A glutamate on a surface loop stands out at this site on a DUF4426 domain-containing protein from Betaproteobacteria, where charged loops border a small hydrophobic stretch of strand. The binder was a nanobody, numbered here sequentially along its chain, as is the target. All structures and binding effects are model predictions, and experiments might show otherwise.

Target: MPRLISRSLALLALFALATSAPAAGNLAPQTSSQSSVTVKVTPQSLAGAEWAFELVFDTHTQDLKDEPLNSAVLVVDGGAPSAATDWKGDAPGGHHRKGVLRFKAPPGSAANVELRLKRPAESAPRVFRWQLR

Starting nanobody: QVQLQESGGGLVQAGGSLRLSCAASRSLTGVLFLNWYRQPPGMQRELVATIGGTGSTIYADSVKGRFTISRDRARNTVYLQMNSLKPEDTGVYYCNAVTLSATPSGFADYWGQGTQVTVSS

Modelled complex:
């Protein structure tokens, strides 16, 4: 009798490990196309102390002078917006720019992640969403 | 919470120059970018120039090569140097600051009251 309870607890531990696996499919790239500029945002890492997002800007008509470090906020589970901490990417200018934008990870687990990007001369920010849970 | 005050407008002959100033009531720390807009008589307000936090600048095609946006961080002031002025540059010029905010969008805009620029032929 008591040894069967111990085996059931071991199965629960295996089930708990399976439920901790990251939901990689929920990190699909999000794309916004408007004002002749396409922005694609791909989460690179949503684990650890820093979260990273790849941004790709493409246009046929504009000179891309965005400053992503100063133009994006992260909103997690409807919480307070937080600013980016780092940007490493292509210099301002040109018709194609790529880089990685980093944020301090919020405390606790996250269900809904929103990256909002305010582009120059655009009245509304662009919004990119992921549901992790 | 941030108040913006434009100055330096006035009447000027075509081909002349003006320098607009926009003073902020407090430090512009946390400002994402600063803009000059203008509203020509009977028309909608239009973007003239932008300066970002790292100093990157954007200009409307109609003013490129004639106007320069700049910023004095120590004085909490944004400037618009306007050279080779044309009658088409006539309008009310507005300073605008964009900041992070706790609003649902995550951003807030602050506007000055505007300064009139009139370019006579």
């Amino acid at each position: 009798m008591p040894r069967l309870i111990s085996r059931s607890l071991a199965l629960l531990a295996l089930f708990a490990l399976a439920t901790s696996a990251p939901a990689a499919g929920n990190l699909a790239p999000q794309t916004s196309s408007q004002s002749s500029v396409t922005v694609k945002v791909t989460p690179q890492s949503l684990a650890g102390a820093e979260w990273a997002f790849e941004l790709v800007f493409d246009t046929h008509t504009q000179d891309l002078k965005d400053e992503p470090l100063n133009s994006a906020v992260l909103v997690v589970d409807g919480g307070a917006p937080s600013a980016a901490t780092d940007w490493k990417g292509d210099a301002p200018g040109g018709h194609h720019r790529k880089g990685v934008l980093r944020f301090k990870a919020p405390p606790g687990s996250a269900a809904n992640v929103e990256l909002r990007l305010k582009r120059p001369a655009e009245s509304a920010p662009r919004v990119f969403r992921w549901q992790l849970r | 919470q941030v108040q913006l005050q434009e100055s330096g407008g006035g009447l000027v002959q075509a081909g002349g120059s003006l320098r607009l100033s926009c003073a902020a009531s407090r430090s512009l720390t946390g400002v994402l970018f600063l803009n000059w807009y203008r509203q020509p008589p009977g028309m909608q307000r239009e973007l003239v120039a932008t300066i970002g936090g790292t100093g990157s600048t954007i200009y409307a095609d109609s003013v490129k090569g004639r106007f320069t946006i700049s910023r004095d961080r120590a004085r909490n002031t944004v400037y618009l140097q306007m050279n080779s002025l044309k009658p088409e540059d006539t309008g009310v010029y507005y300073c605008n600051a964009v900041t992070l905010s706790a609003t649902p969008s995550g951003f807030a805009d602050y506007w000055g009251q505007g300064t009139q620029v009139t370019v006579s032929s």

At the start, the nanobody's CDR2 hydrogen-bonded to that glutamate, Glu67, and to Lys65. In CDR3, Phe107 lay across the target's Ser71, Val73, Arg116, Lys118 and Pro125. Below, mutated residues are the nanobody's, and the residues they touch are the target's.

The first round changed CDR1 leucine 32, which rested against Asn70, to tyrosine. This was predicted to bind better and became the incumbent. The ring kept Asn70 and also reached Ser71, a modest extension over polar surface that may have helped.

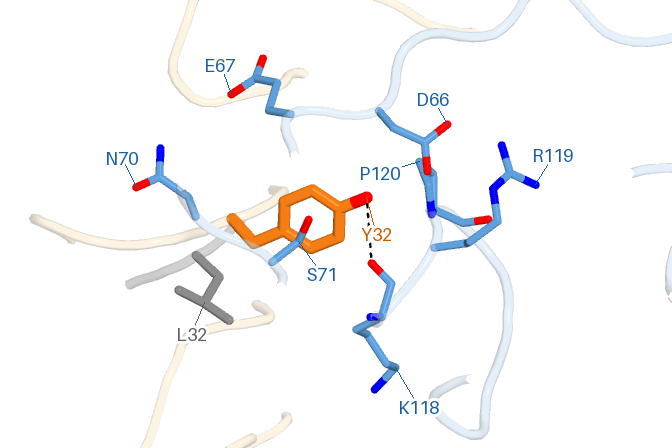
Leucine 32 (gray) to tyrosine (orange), with target residues including Asn70 and Ser71 in blue. These views use one predicted model apiece and draw its polar contacts as dashes; the description keeps to bonds found in a majority of the models.

Next, CDR3 serine 105, whose backbone hydrogen-bonded to Arg116, went to arginine. The result was a large predicted loss. Arg105 kept that bond, added one to the Ser123 backbone and lay against Pro125, while the nanobody's Phe33 gained Ser71. Placing a positive charge near Arg116 and Lys118 perhaps cost more than these contacts repaid.

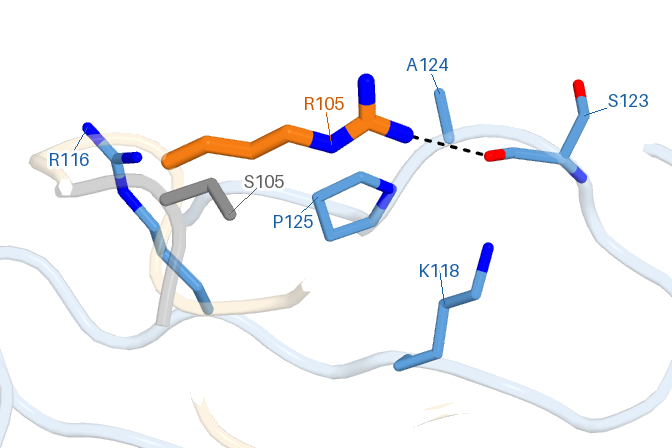
Serine 105 to arginine, near the target's Arg116, Ser123 and Pro125.

Phenylalanine 33 to tryptophan enlarged a CDR1 ring that now sat on Pro120. It was predicted to be neutral and was not kept. The indole added Ser71, while the nanobody's Ser56 gained Lys65 but lost its hydrogen bond to Glu67, so the changes may have cancelled.

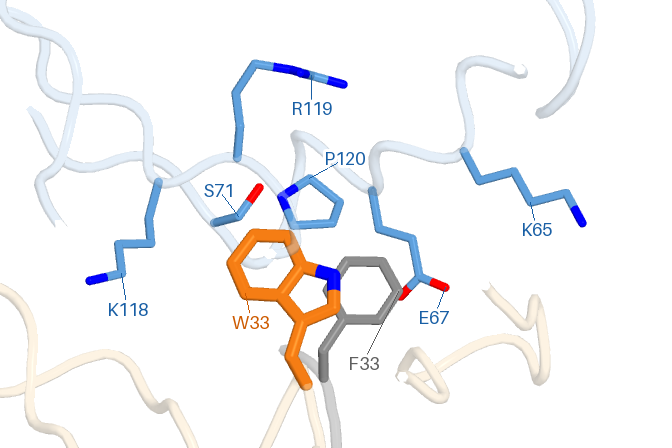
Phenylalanine 33 to tryptophan, with the target's Glu67, Ser71 and Pro120.

Tyrosine 32 to lysine replaced the ring touching Asn70 and Ser71. The variant was predicted to bind far worse. Lysine retained only Asn70, Ser56 let go of Glu67, and Phe107 slipped off Arg116. A positive charge may be unwelcome near the target's Lys118 and Arg119.

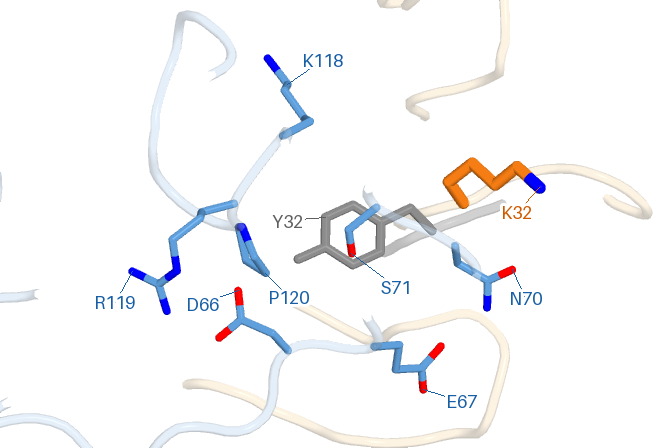
Tyrosine 32 to lysine, beside the target's Asn70, Ser71, Lys118 and Arg119.

CDR3 glycine 106, which only grazed Val73, Pro81 and Arg116, was then changed to arginine. This was predicted to be strongly deleterious. The nanobody could no longer be placed reliably, suggesting that a long side chain did not fit there.

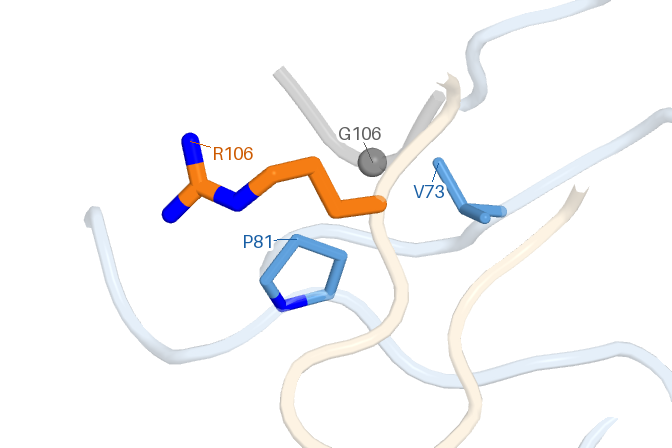
Glycine 106 to arginine, overlaid on the earlier pose by the target's Val73 and Pro81.

Round six combined tyrosine 32 to valine, glycine 52 to lysine, glycine 106 to isoleucine and aspartate 109 to glutamate. Tyr32 had covered Asn70 and Ser71, Gly52 had brushed Glu67, Gly106 had skimmed Val73, Pro81 and Arg116, and Asp109 had formed a salt bridge with Lys118. The set was far inferior by the score. It gave no dependable pose, and no single mutation could be blamed.

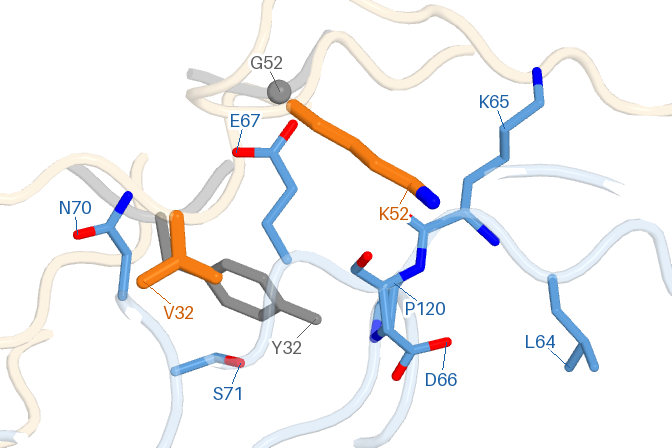
Tyrosine 32 to valine and glycine 52 to lysine, overlaid on the earlier pose near the target's Glu67, Asn70 and Ser71.

Another set took tyrosine 32 to methionine, glycine 52 to serine, glycine 53 to aspartate and glycine 106 to aspartate. Besides the contacts just described, this involved the backbone hydrogen bond from Gly53 to Glu67. It was expected to reduce affinity sharply. The nanobody moved to a different pose, with Met32 on Val73, Pro81, Ser82 and Ala83, and neither aspartate in steady contact. Repulsion between Asp53 and Glu67 was one possible contributor.

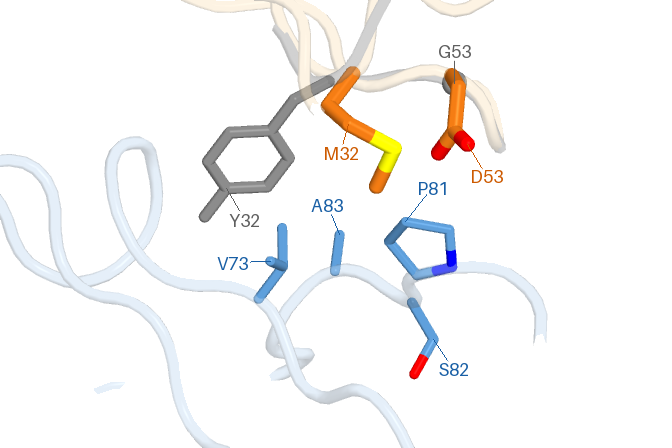
Tyrosine 32 to methionine and glycine 53 to aspartate, with the old binder overlaid on the new pose by the target's Val73, Pro81, Ser82 and Ala83.

Glycine 52 to asparagine and glycine 53 to isoleucine, both beside Glu67, came with serine 105 to alanine and glycine 106 to alanine, both beside Arg116. A large predicted loss followed. The pose was uncertain, and either altered loop could have been responsible.

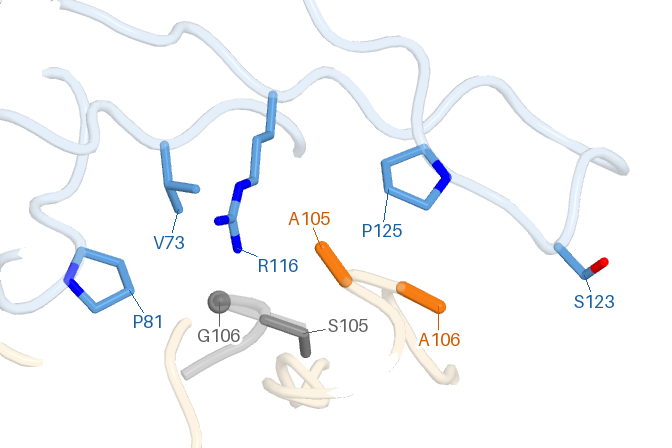
Serine 105 to alanine and glycine 106 to alanine, near the target's Val73, Pro81 and Arg116.

Glycine 106 to alanine was then tried alone, adding just a methyl group next to Val73 and Pro81. It too was predicted to bind far worse, with no trustworthy pose. Presumably the loop lay too close to the target for any side chain, or needed a backbone conformation peculiar to glycine. Losing this glycine could have sufficed to explain the three preceding sets.

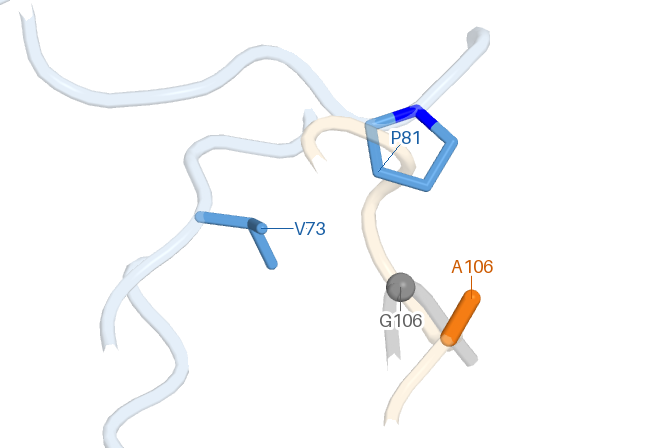
Glycine 106 to alanine, overlaid on the earlier pose by the target's Val73 and Pro81.

Round ten joined phenylalanine 33 to tryptophan with alanine 102 to arginine, threonine 103 to tyrosine and proline 104 to glutamate. Phe33 had sat on Pro120, Ala102 and Thr103 had grazed Pro81, and the Pro104 backbone had bonded to Arg116. The combination was a predicted gain, and all four mutations entered the incumbent. Trp33 now spanned Asp66, Glu67 and Pro120, Glu104 kept the backbone bond, and Arg102 and Tyr103 remained peripheral. Tyr32 lost Ser71, Ser56 traded its Glu67 bond for packing on Lys65, and the Asp109 salt bridge opened. Since tryptophan alone had been neutral, the CDR3 changes probably mattered.

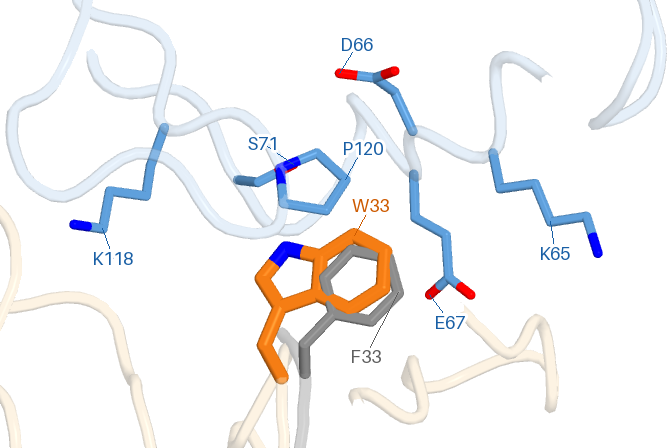
Phenylalanine 33 to tryptophan, against the target's Asp66, Glu67 and Pro120.

Then came glycine 53 to asparagine, tyrosine 103 to valine, glutamate 104 to glutamine and phenylalanine 107 to valine. The first three had respectively bonded to Glu67, brushed Pro81 and bonded to Arg116, while Phe107 had covered Val73 and its surroundings. The variant was far inferior by the score and could not be docked with confidence. Removing the broadly packed ring was a likely cause, though it was not isolated.

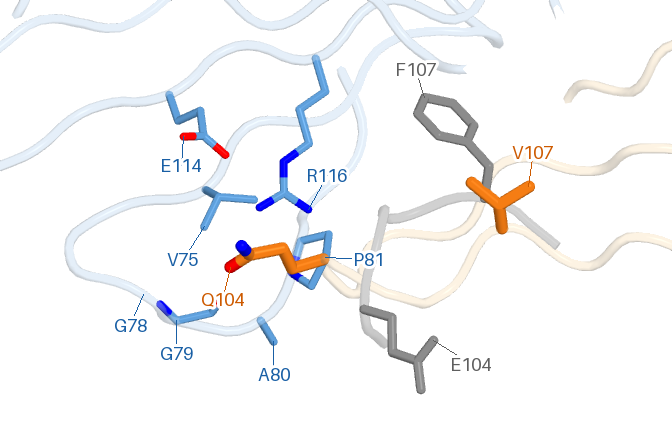
Phenylalanine 107 to valine and glutamate 104 to glutamine, overlaid on the earlier pose near the target's Pro81, Glu114 and Arg116.

Glutamate 104 to proline restored the original residue at a position whose backbone held Arg116. The reversion was predicted to be deleterious. That bond survived and the salt bridge from Asp109 to Lys118 returned, so the contacts did not explain the loss. Glutamate may have offered a more flexible backbone or a longer-range attraction to Arg116.

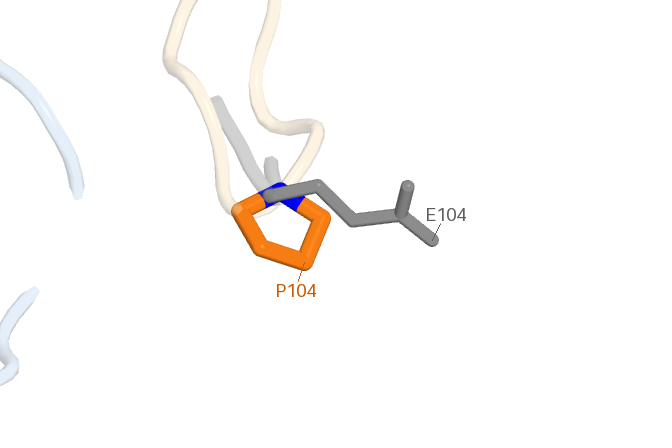
Glutamate 104 to proline, with no target residue near enough to be drawn.

Glycine 106 to glutamate put an acid at the light contact with Val73, Pro81 and Arg116. It was expected to reduce affinity greatly, and no reliable pose emerged. With positive, neutral and negative replacements faring alike, the obstacle appeared to be geometry rather than charge.

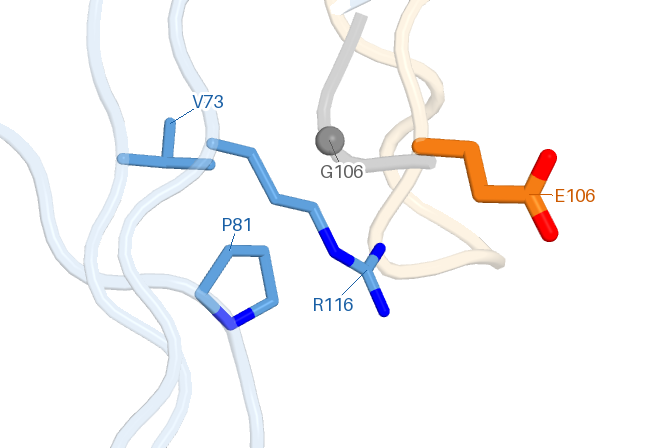
Glycine 106 to glutamate, by the target's Val73, Pro81 and Arg116.

In CDR2, serine 56, which leaned on Lys65, went to tyrosine. This was predicted to bind worse. The ring kept Lys65 and reached Pro92, and the Asp109 salt bridge re-formed. The contacts again gave no clear reason, although bulk may have strained the loop beside Glu67.

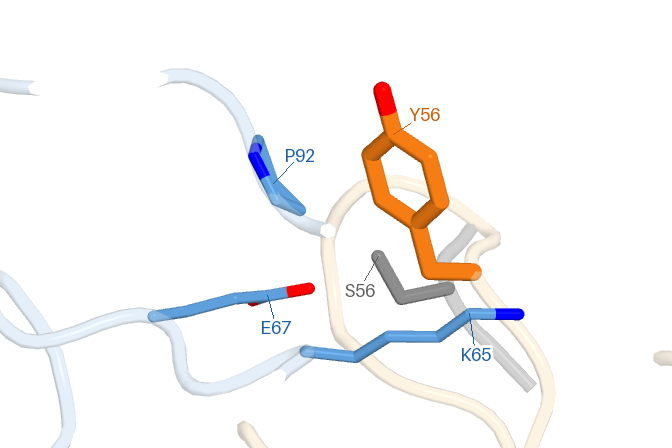
Serine 56 to tyrosine, with the target's Lys65, Glu67 and Pro92.

Serine 56 to tyrosine returned alongside tyrosine 32 to asparagine, threonine 54 to asparagine and isoleucine 58 to glutamate. Ser56 had touched Lys65 and Tyr32 had touched Asn70, while Thr54 had bonded to Glu67 through backbone and side chain, and Ile58 had packed against Lys65 and Pro120. The predicted loss was large. Asn32 gained a bond to the Asn70 backbone and Tyr56 again reached Pro92. However, Asn54 lacked the side-chain bond, Glu58 merely grazed Asp63 and Ala121, and Trp33 left Glu67. A weakened hold on this target loop was the likely cost.

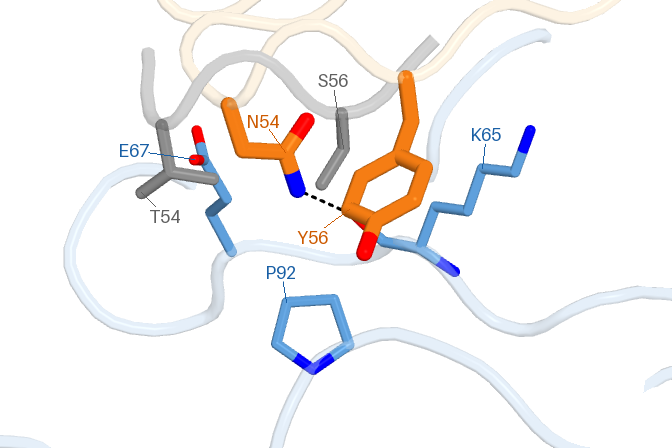
Threonine 54 to asparagine and serine 56 to tyrosine, near the target's Lys65, Glu67 and Pro92.

Round sixteen made threonine 57 to glutamine, serine 101 to tryptophan, serine 105 to tryptophan and glycine 106 to valine. The Thr57 and Ser105 backbones had bonded to Lys65 and Arg116 respectively, while Ser101 and Gly106 had skirted Pro81. The design was predicted to bind far worse and had no credible pose. Replacing Gly106 was probably enough, which left the other mutations hard to judge.

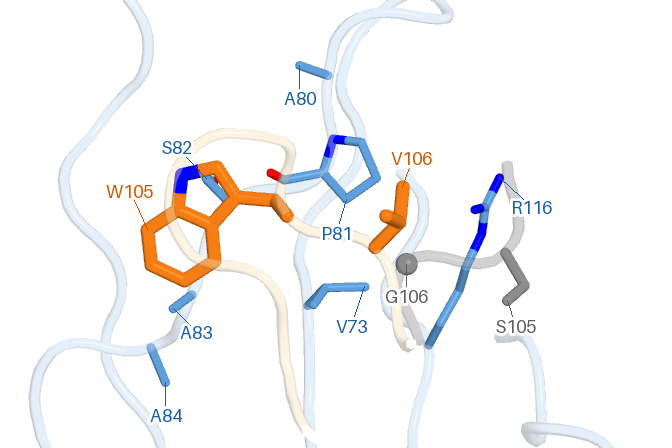
Serine 105 to tryptophan and glycine 106 to valine, overlaid on the earlier pose near the target's Val73, Pro81 and Arg116.

Tyrosine 32 to glycine removed a ring that by now touched only Asn70. The variant was superior by the score and became the incumbent. Glycine scarcely reached Asn70, so no new contact accounted for the gain. With Trp33 next door and the Ser71 contact gone, the tyrosine may have become dispensable, and its removal may have let CDR1 settle.

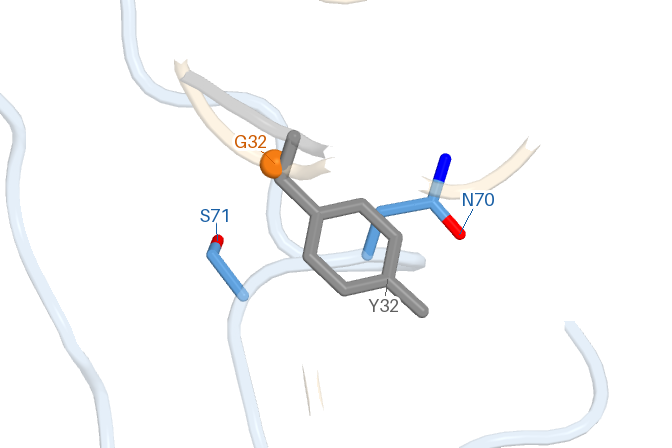
Tyrosine 32 to glycine, beside the target's Asn70 and Ser71.

This was the best design overall, carrying Gly32, Trp33, Arg102, Tyr103 and Glu104. It was predicted to bind far better than the starting nanobody, with a confidently modelled interface.

Final nanobody: QVQLQESGGGLVQAGGSLRLSCAASRSLTGVGWLNWYRQPPGMQRELVATIGGTGSTIYADSVKGRFTISRDRARNTVYLQMNSLKPEDTGVYYCNAVTLSRYESGFADYWGQGTQVTVSS

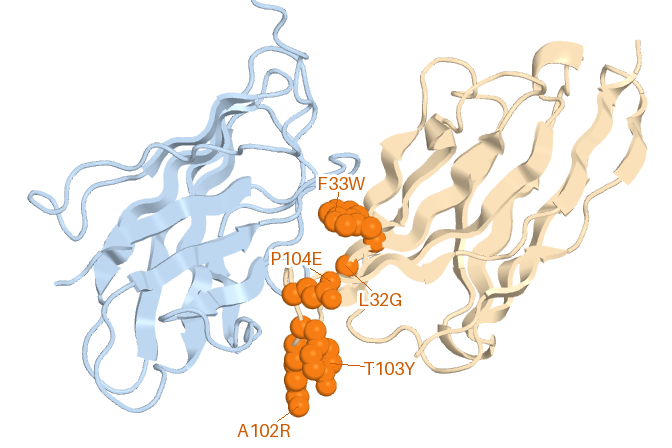
The final complex, with the target pale blue, the nanobody pale orange and side chains that differ from the start as orange spheres.

The predictions favored a binder that held the target's loop at Lys65 and Glu67 with a compact CDR2. There, Gly53, Thr54 and Thr57 supplied hydrogen bonds, Ser56 stayed small, and hydrophobic Ile58 joined aromatic Trp33 on Pro120. In CDR3, the favored designs kept an aromatic ring at 107 over Val73 and the stretch from Arg116 to Lys118, Leu100 against Ala83, and backbone bonds from 104 and 105 to Arg116. Glutamate was preferred to proline at 104, and position 32 ultimately needed no side chain.

The predictions argued most consistently against replacing Gly106, and also against lysine at 32, arginine at 105 and tyrosine at 56. Extra contacts, even a restored salt bridge, were no guarantee of better predicted binding.